# Fitting a nanobody to a bacterial PIN domain protein

How do you bind a surface where greasy side chains sit among charges of both signs? That is the problem posed by this site on a bacterial PIN domain-containing protein, whose helices and loops mix tryptophan, valine and alanine with arginine, glutamate and aspartate. A binder has to cover nonpolar surface while leaving each charge either a partner or access to water.

The target sequence: MIWFYLDPSAWVKRYAAEPGSEVMDALWEAFTRGQGRAFCGWLGFSELVWVLQRWRNRRGQDEEAFRTVYWQFRQDCQQVVWCSLSWQQVQASVSWIVRYNLNATDALHLQLALEQASLGNGEVWLVSSDRRLVRAARSESLKSLDPEYCVIDTVKEIFG

The starting nanobody: EVQLVESGGGLVQAGGSLRLSCAASGFTIRHKLPYWYRQAPGKEREWVAAIINARIIVYADSVKGRFTISRDNSKNTVYLQMNSLKPEDTAVYYCNVADFYADDGDGNYWGQGTQVTVSS

All structures and binding outcomes here come from computation, not experiment. At each step, a script makes one or two swaps in the baseline, the best design so far. Residues are numbered sequentially along each chain, not by an antibody scheme, and CDR1, CDR2 and CDR3 are the nanobody's binding loops.

Step 1. D103E lengthens an acidic side chain in CDR3, where Asp103 forms a salt bridge with the target's Arg58. Computed binding is essentially unchanged, and the baseline stays. Glu103 rests against Arg58 without the salt bridge, which suggests that this charge pair contributes little, or that the new contact makes up for it.

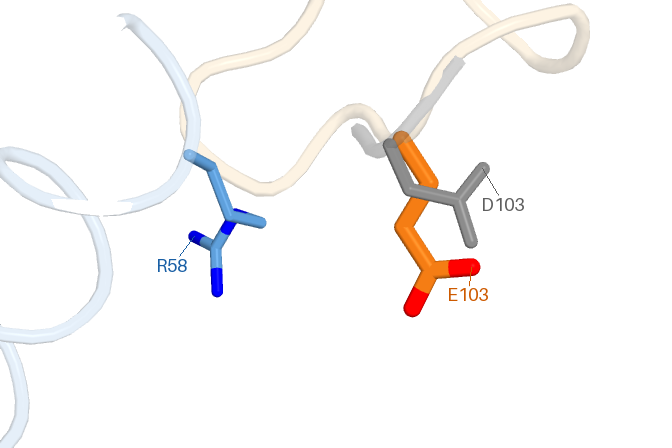
D103E, with the old side chain in gray, the new one in orange and the target's Arg58 in blue. Only one of the repeated predictions is pictured each time, with dashes for its possible hydrogen bonds; the discussion ignores those that don't recur across predictions.

Step 2. H31G in CDR1 comes with N108E in CDR3. His31 lies against the target's Glu18 and Pro19 and hydrogen-bonds to Glu22, while Asn108 only grazes the target's Arg59. The calculation strongly disfavors the pair. No reliable binding pose emerges. Glycine gives up the histidine ring and may loosen the loop, but the added negative charge could also matter.

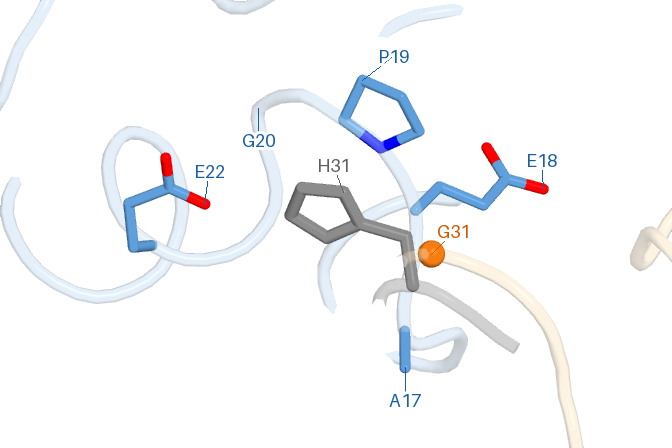
H31G beside the target's Glu18, Pro19 and Glu22.

Step 3. H31R replaces the same histidine, and V58F enlarges a CDR2 valine that touches the target's Ala65. Computed binding drops sharply. The nanobody cannot be placed with confidence, so there are no new contacts to interpret. Both side chains grow, and either might crowd the interface.

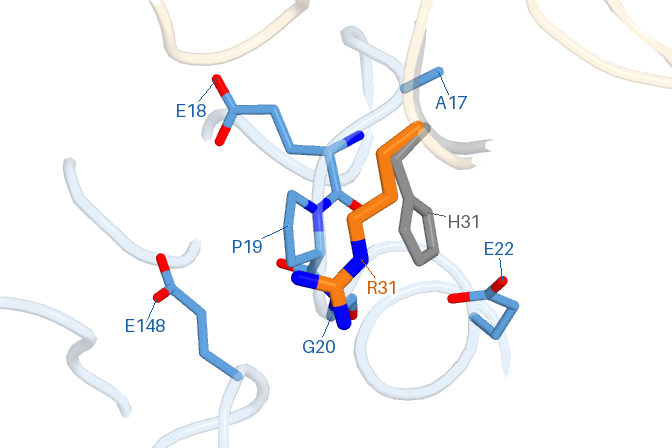
H31R laid onto the baseline's pose, near the target's Glu18, Pro19, Glu22 and Glu148.

Step 4. L33F alters a CDR1 leucine that brushes the target's Ala17 and Trp55, and V58L alters the valine next to the target's Ala65. Together they are expected to hurt badly. The pose is again uncertain. Since both swaps keep their nonpolar character, size or shape is the likelier problem.

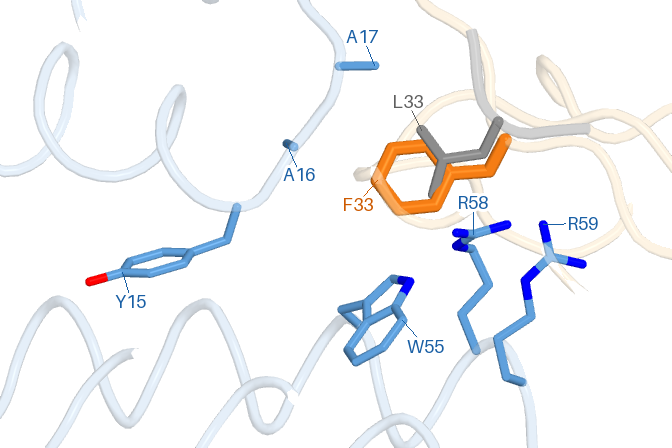
L33F with target residues including Ala17, Trp55, Arg58 and Arg59.

Step 5. L33F now joins R55D in CDR2. The nanobody's Arg55 forms a salt bridge with the target's Asp25. It also lies against the target's Arg14, despite their like charges, and hydrogen-bonds to that residue's backbone. The modelled interface deteriorates severely, leaving no trustworthy pose. An aspartate could repel Asp25, though this step cannot separate that effect from the extra bulk at position 33.

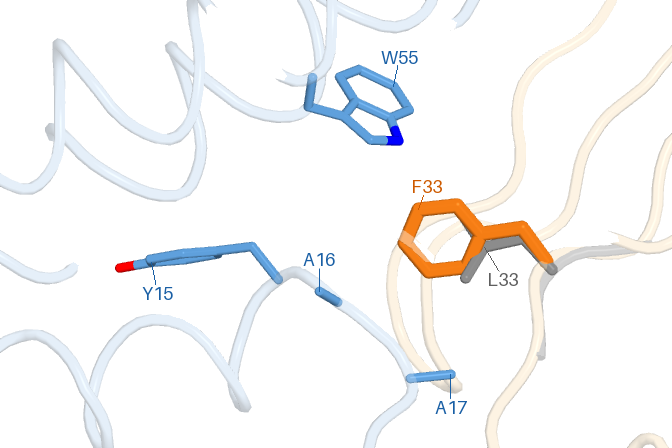
L33F near the target's Tyr15, Ala16, Ala17 and Trp55.

Step 6. Y35D puts a small acid in place of a CDR1 tyrosine that leans on the target's Arg59. This swap is heavily disfavored by the calculation, which finds no convincing pose. Opposite charges attract, but aspartate may be too short to exploit that here, and it lacks the broad ring that an arginine can lie against.

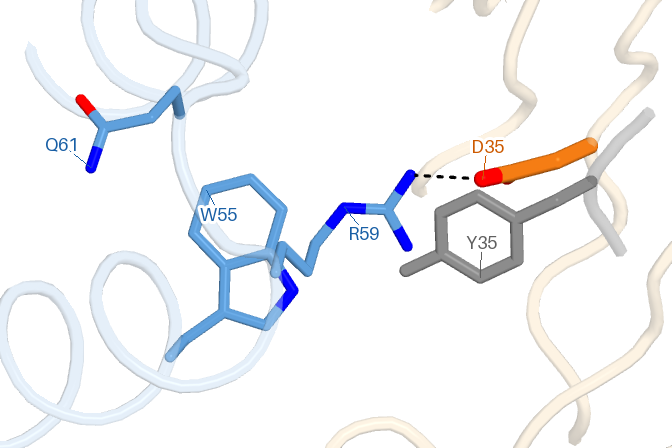
Y35D with the target's Trp55, Arg59 and Gln61.

Step 7. K32R changes a CDR1 lysine in light contact with the target's Ala17. Y101R changes a CDR3 tyrosine that touches the target's Val51 and uses its own backbone to hydrogen-bond to Arg58. Computed binding goes up, and both swaps enter the baseline. Arg101 forms a salt bridge with the target's Glu18, while the nanobody's Phe100 gains contact with Glu18 and a backbone hydrogen bond to Arg58. Arg32 still only skims Ala17. The new charge pair is a plausible explanation, although neither swap is tested alone.

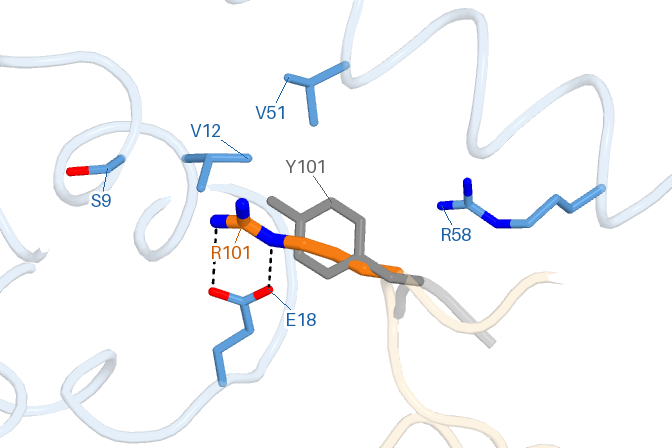
Y101R among target residues including Glu18, Val51 and Arg58.

Step 8. P34A replaces a CDR1 proline that has no lasting contact with the target. The modelled interface improves, so Ala34 is carried forward. Alanine makes no steady contact either, and the differences appear in CDR2. Asn53 leaves the target's Tyr15 to hydrogen-bond with the backbone of Ala16, Val58 reaches the target's Glu64, and Ile52 loses a backbone hydrogen bond to the target's Ala17. These trades do not clearly explain the gain. Removing proline's constraint may let the neighboring backbone settle more comfortably.

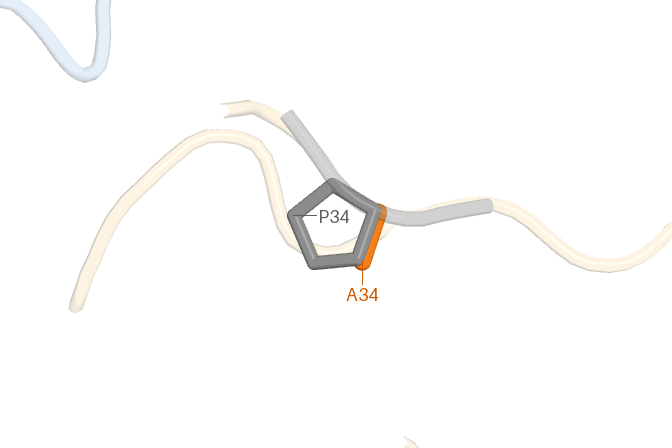
P34A, with no target residue close enough to be drawn.

Step 9. H31R is paired with A102N in CDR3. His31 still meets the target's Glu18, Pro19 and Glu22, and the backbone of Ala102 hydrogen-bonds to the target's Arg58. Computed binding goes down steeply. Arg31 keeps the same neighbors and forms a salt bridge with Glu22, but Asn102 has no stable contact, and CDR2 contacts shift. The lost bond to Arg58 may be costly, yet step 3 also included Arg31, so neither swap is cleared.

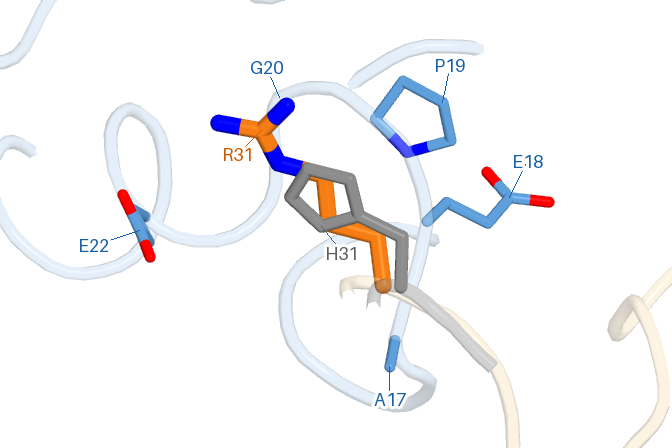
H31R next to the target's Glu18, Pro19 and Glu22.

Step 10. R55D is made alone, reversing the charge of the residue that contacts the target's Arg14 and Asp25. The swap is expected to hurt a great deal. It yields no dependable pose, as in step 5, but this time without L33F. Turning a salt bridge into a meeting of two acids is the likely cause.

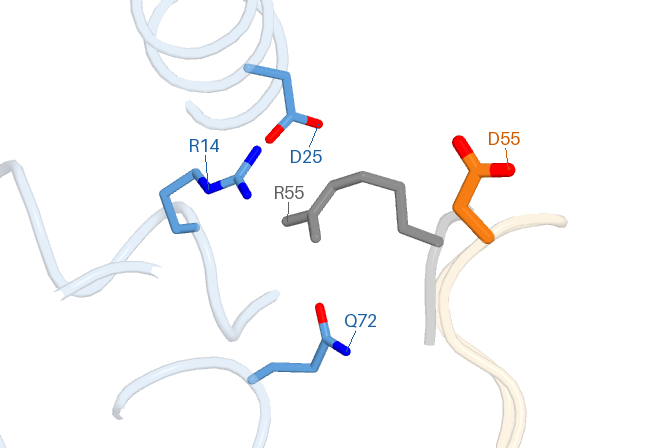
R55D laid onto the baseline's pose, with the target's Arg14, Asp25 and Gln72.

Step 11. F100T shrinks a CDR3 phenylalanine nestled among the target's Val12, Ala16, Glu18, Val51 and Trp55, with its backbone bonded to Arg58. The modelled interface deteriorates markedly. Threonine keeps Ala16 and Trp55 and hydrogen-bonds to the backbone of Ala17, but loses the rest. Although some contacts form elsewhere, the nanobody's His31 loses its hydrogen bond and Leu33 loses its packing. A small polar side chain probably leaves this largely nonpolar pocket underfilled.

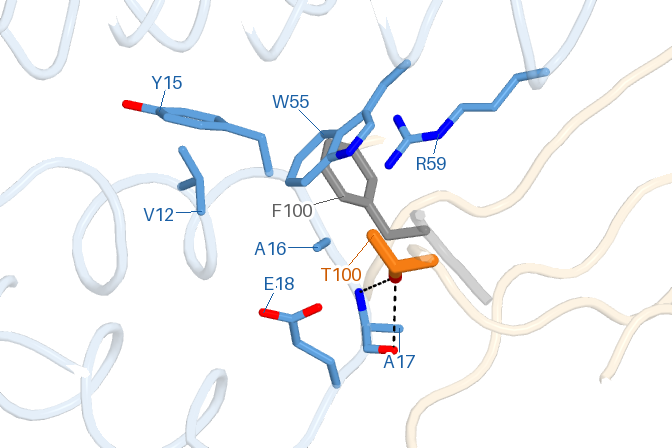
F100T with target residues including Val12, Ala16, Ala17 and Trp55.

Step 12. R55P substitutes proline for the arginine that links the target's Arg14 and Asp25. The calculation disfavors it. Pro55 makes only glancing contact with Asp25, and the nanobody's Ile56 loses touch with the target's Gln72. Proline can supply neither the salt bridge nor the hydrogen bond, which probably accounts for the decline.

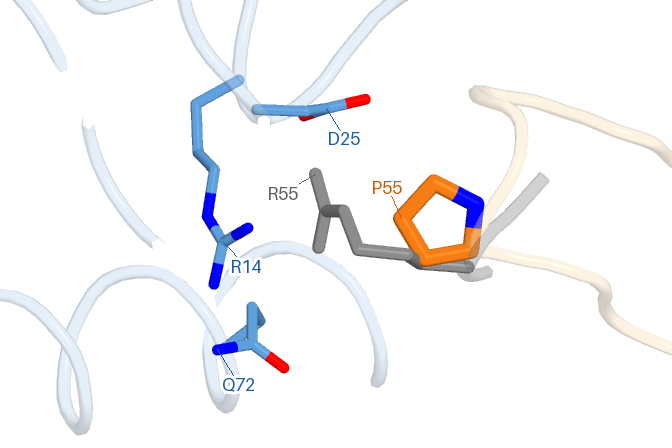
R55P near the target's Arg14, Asp25 and Gln72.

Step 13. R55Y puts an aromatic ring in place of that same partner of Arg14 and Asp25. Computed binding goes down. Tyr55 sits against the target's Asp25, but the salt bridge and the contacts with Arg14 are gone. The series fits an electrostatic reading: positive arginine fares best, neutral proline and tyrosine worse, and negative aspartate far worse.

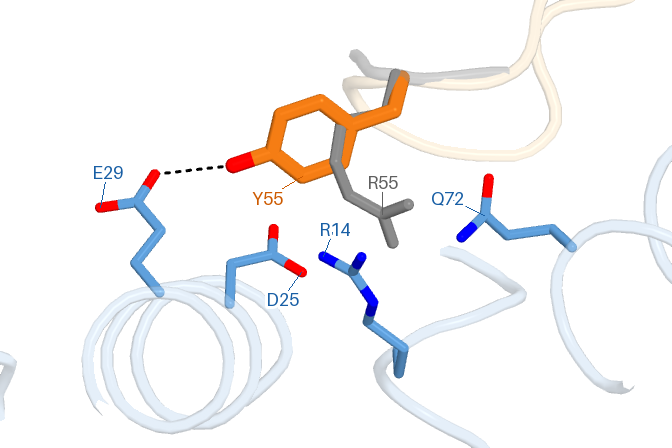
R55Y with the target's Arg14, Asp25, Glu29 and Gln72.

Step 14. F100I places a branched side chain in the pocket by the target's Val51 and Trp55, while R101Y restores tyrosine where arginine pairs with the target's Glu18. The calculation disfavors this combination by a wide margin and offers no credible pose. Tyrosine cannot form the salt bridge, and isoleucine may fit poorly where a flat ring sat. Their separate effects are unknown.

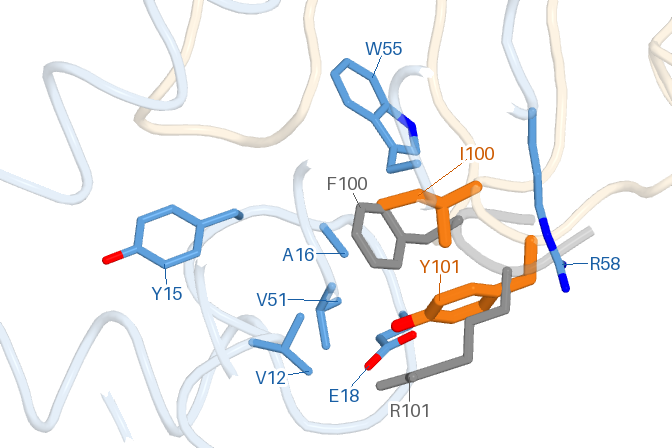
F100I and R101Y among target residues including Val12, Glu18, Val51 and Trp55.

Step 15. R32H changes the arginine that skims the target's Ala17, and F100Y adds a hydroxyl to the ring lying among the target's Val12, Val51 and Trp55. Computed binding falls a long way, and the nanobody's placement becomes uncertain. Burying a hydroxyl without a partner would be costly, though His32 may share the responsibility.

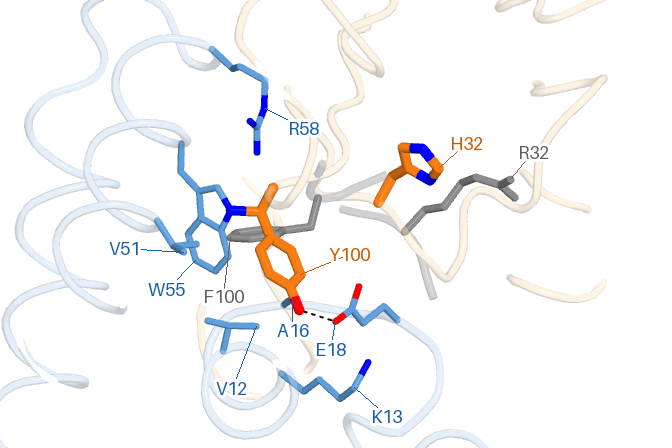
F100Y and R32H with target residues including Val12, Ala16, Val51 and Trp55.

The best design overall is the baseline from step 8, carrying K32R, P34A and Y101R. Its predicted binding is far better than that of the starting nanobody, and its interface is modelled with moderate confidence.

Its sequence: EVQLVESGGGLVQAGGSLRLSCAASGFTIRHRLAYWYRQAPGKEREWVAAIINARIIVYADSVKGRFTISRDNSKNTVYLQMNSLKPEDTAVYYCNVADFRADDGDGNYWGQGTQVTVSS

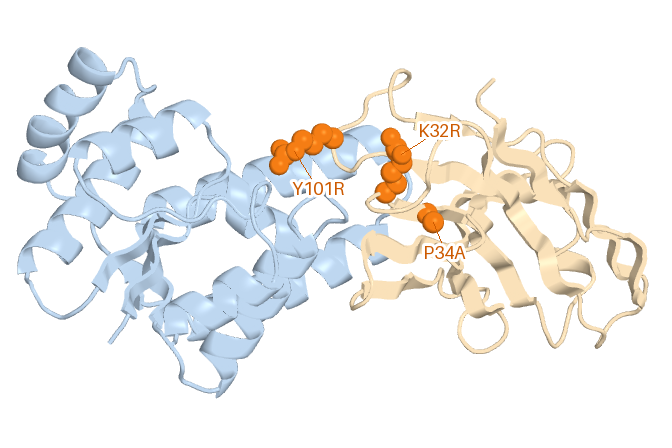
The whole final complex, with the target in pale blue, the nanobody in pale orange and the side chains changed by K32R, P34A and Y101R as orange spheres.

Against this target, the predictions favor a nonpolar anchor surrounded by well-matched polar groups. The nanobody's Phe100 fills the pocket formed by the target's Val12, Ala16, Val51 and Trp55. Arginines at nanobody positions 55 and 101 pair with the target's Asp25 and Glu18, respectively. In CDR1, Tyr35 offers a ring to the target's Arg59, His31 hydrogen-bonds to the target's Glu22, and alanine is preferred to proline at position 34, away from direct contact. Position 103 accepts either acid.

The predictions argue against aspartate at nanobody position 35 or 55, proline or tyrosine at 55, and threonine at 100. Isoleucine or tyrosine at 100, replacements for His31 or Ala102, and bulkier residues at 33 or 58 also look risky, although that evidence comes only from paired swaps.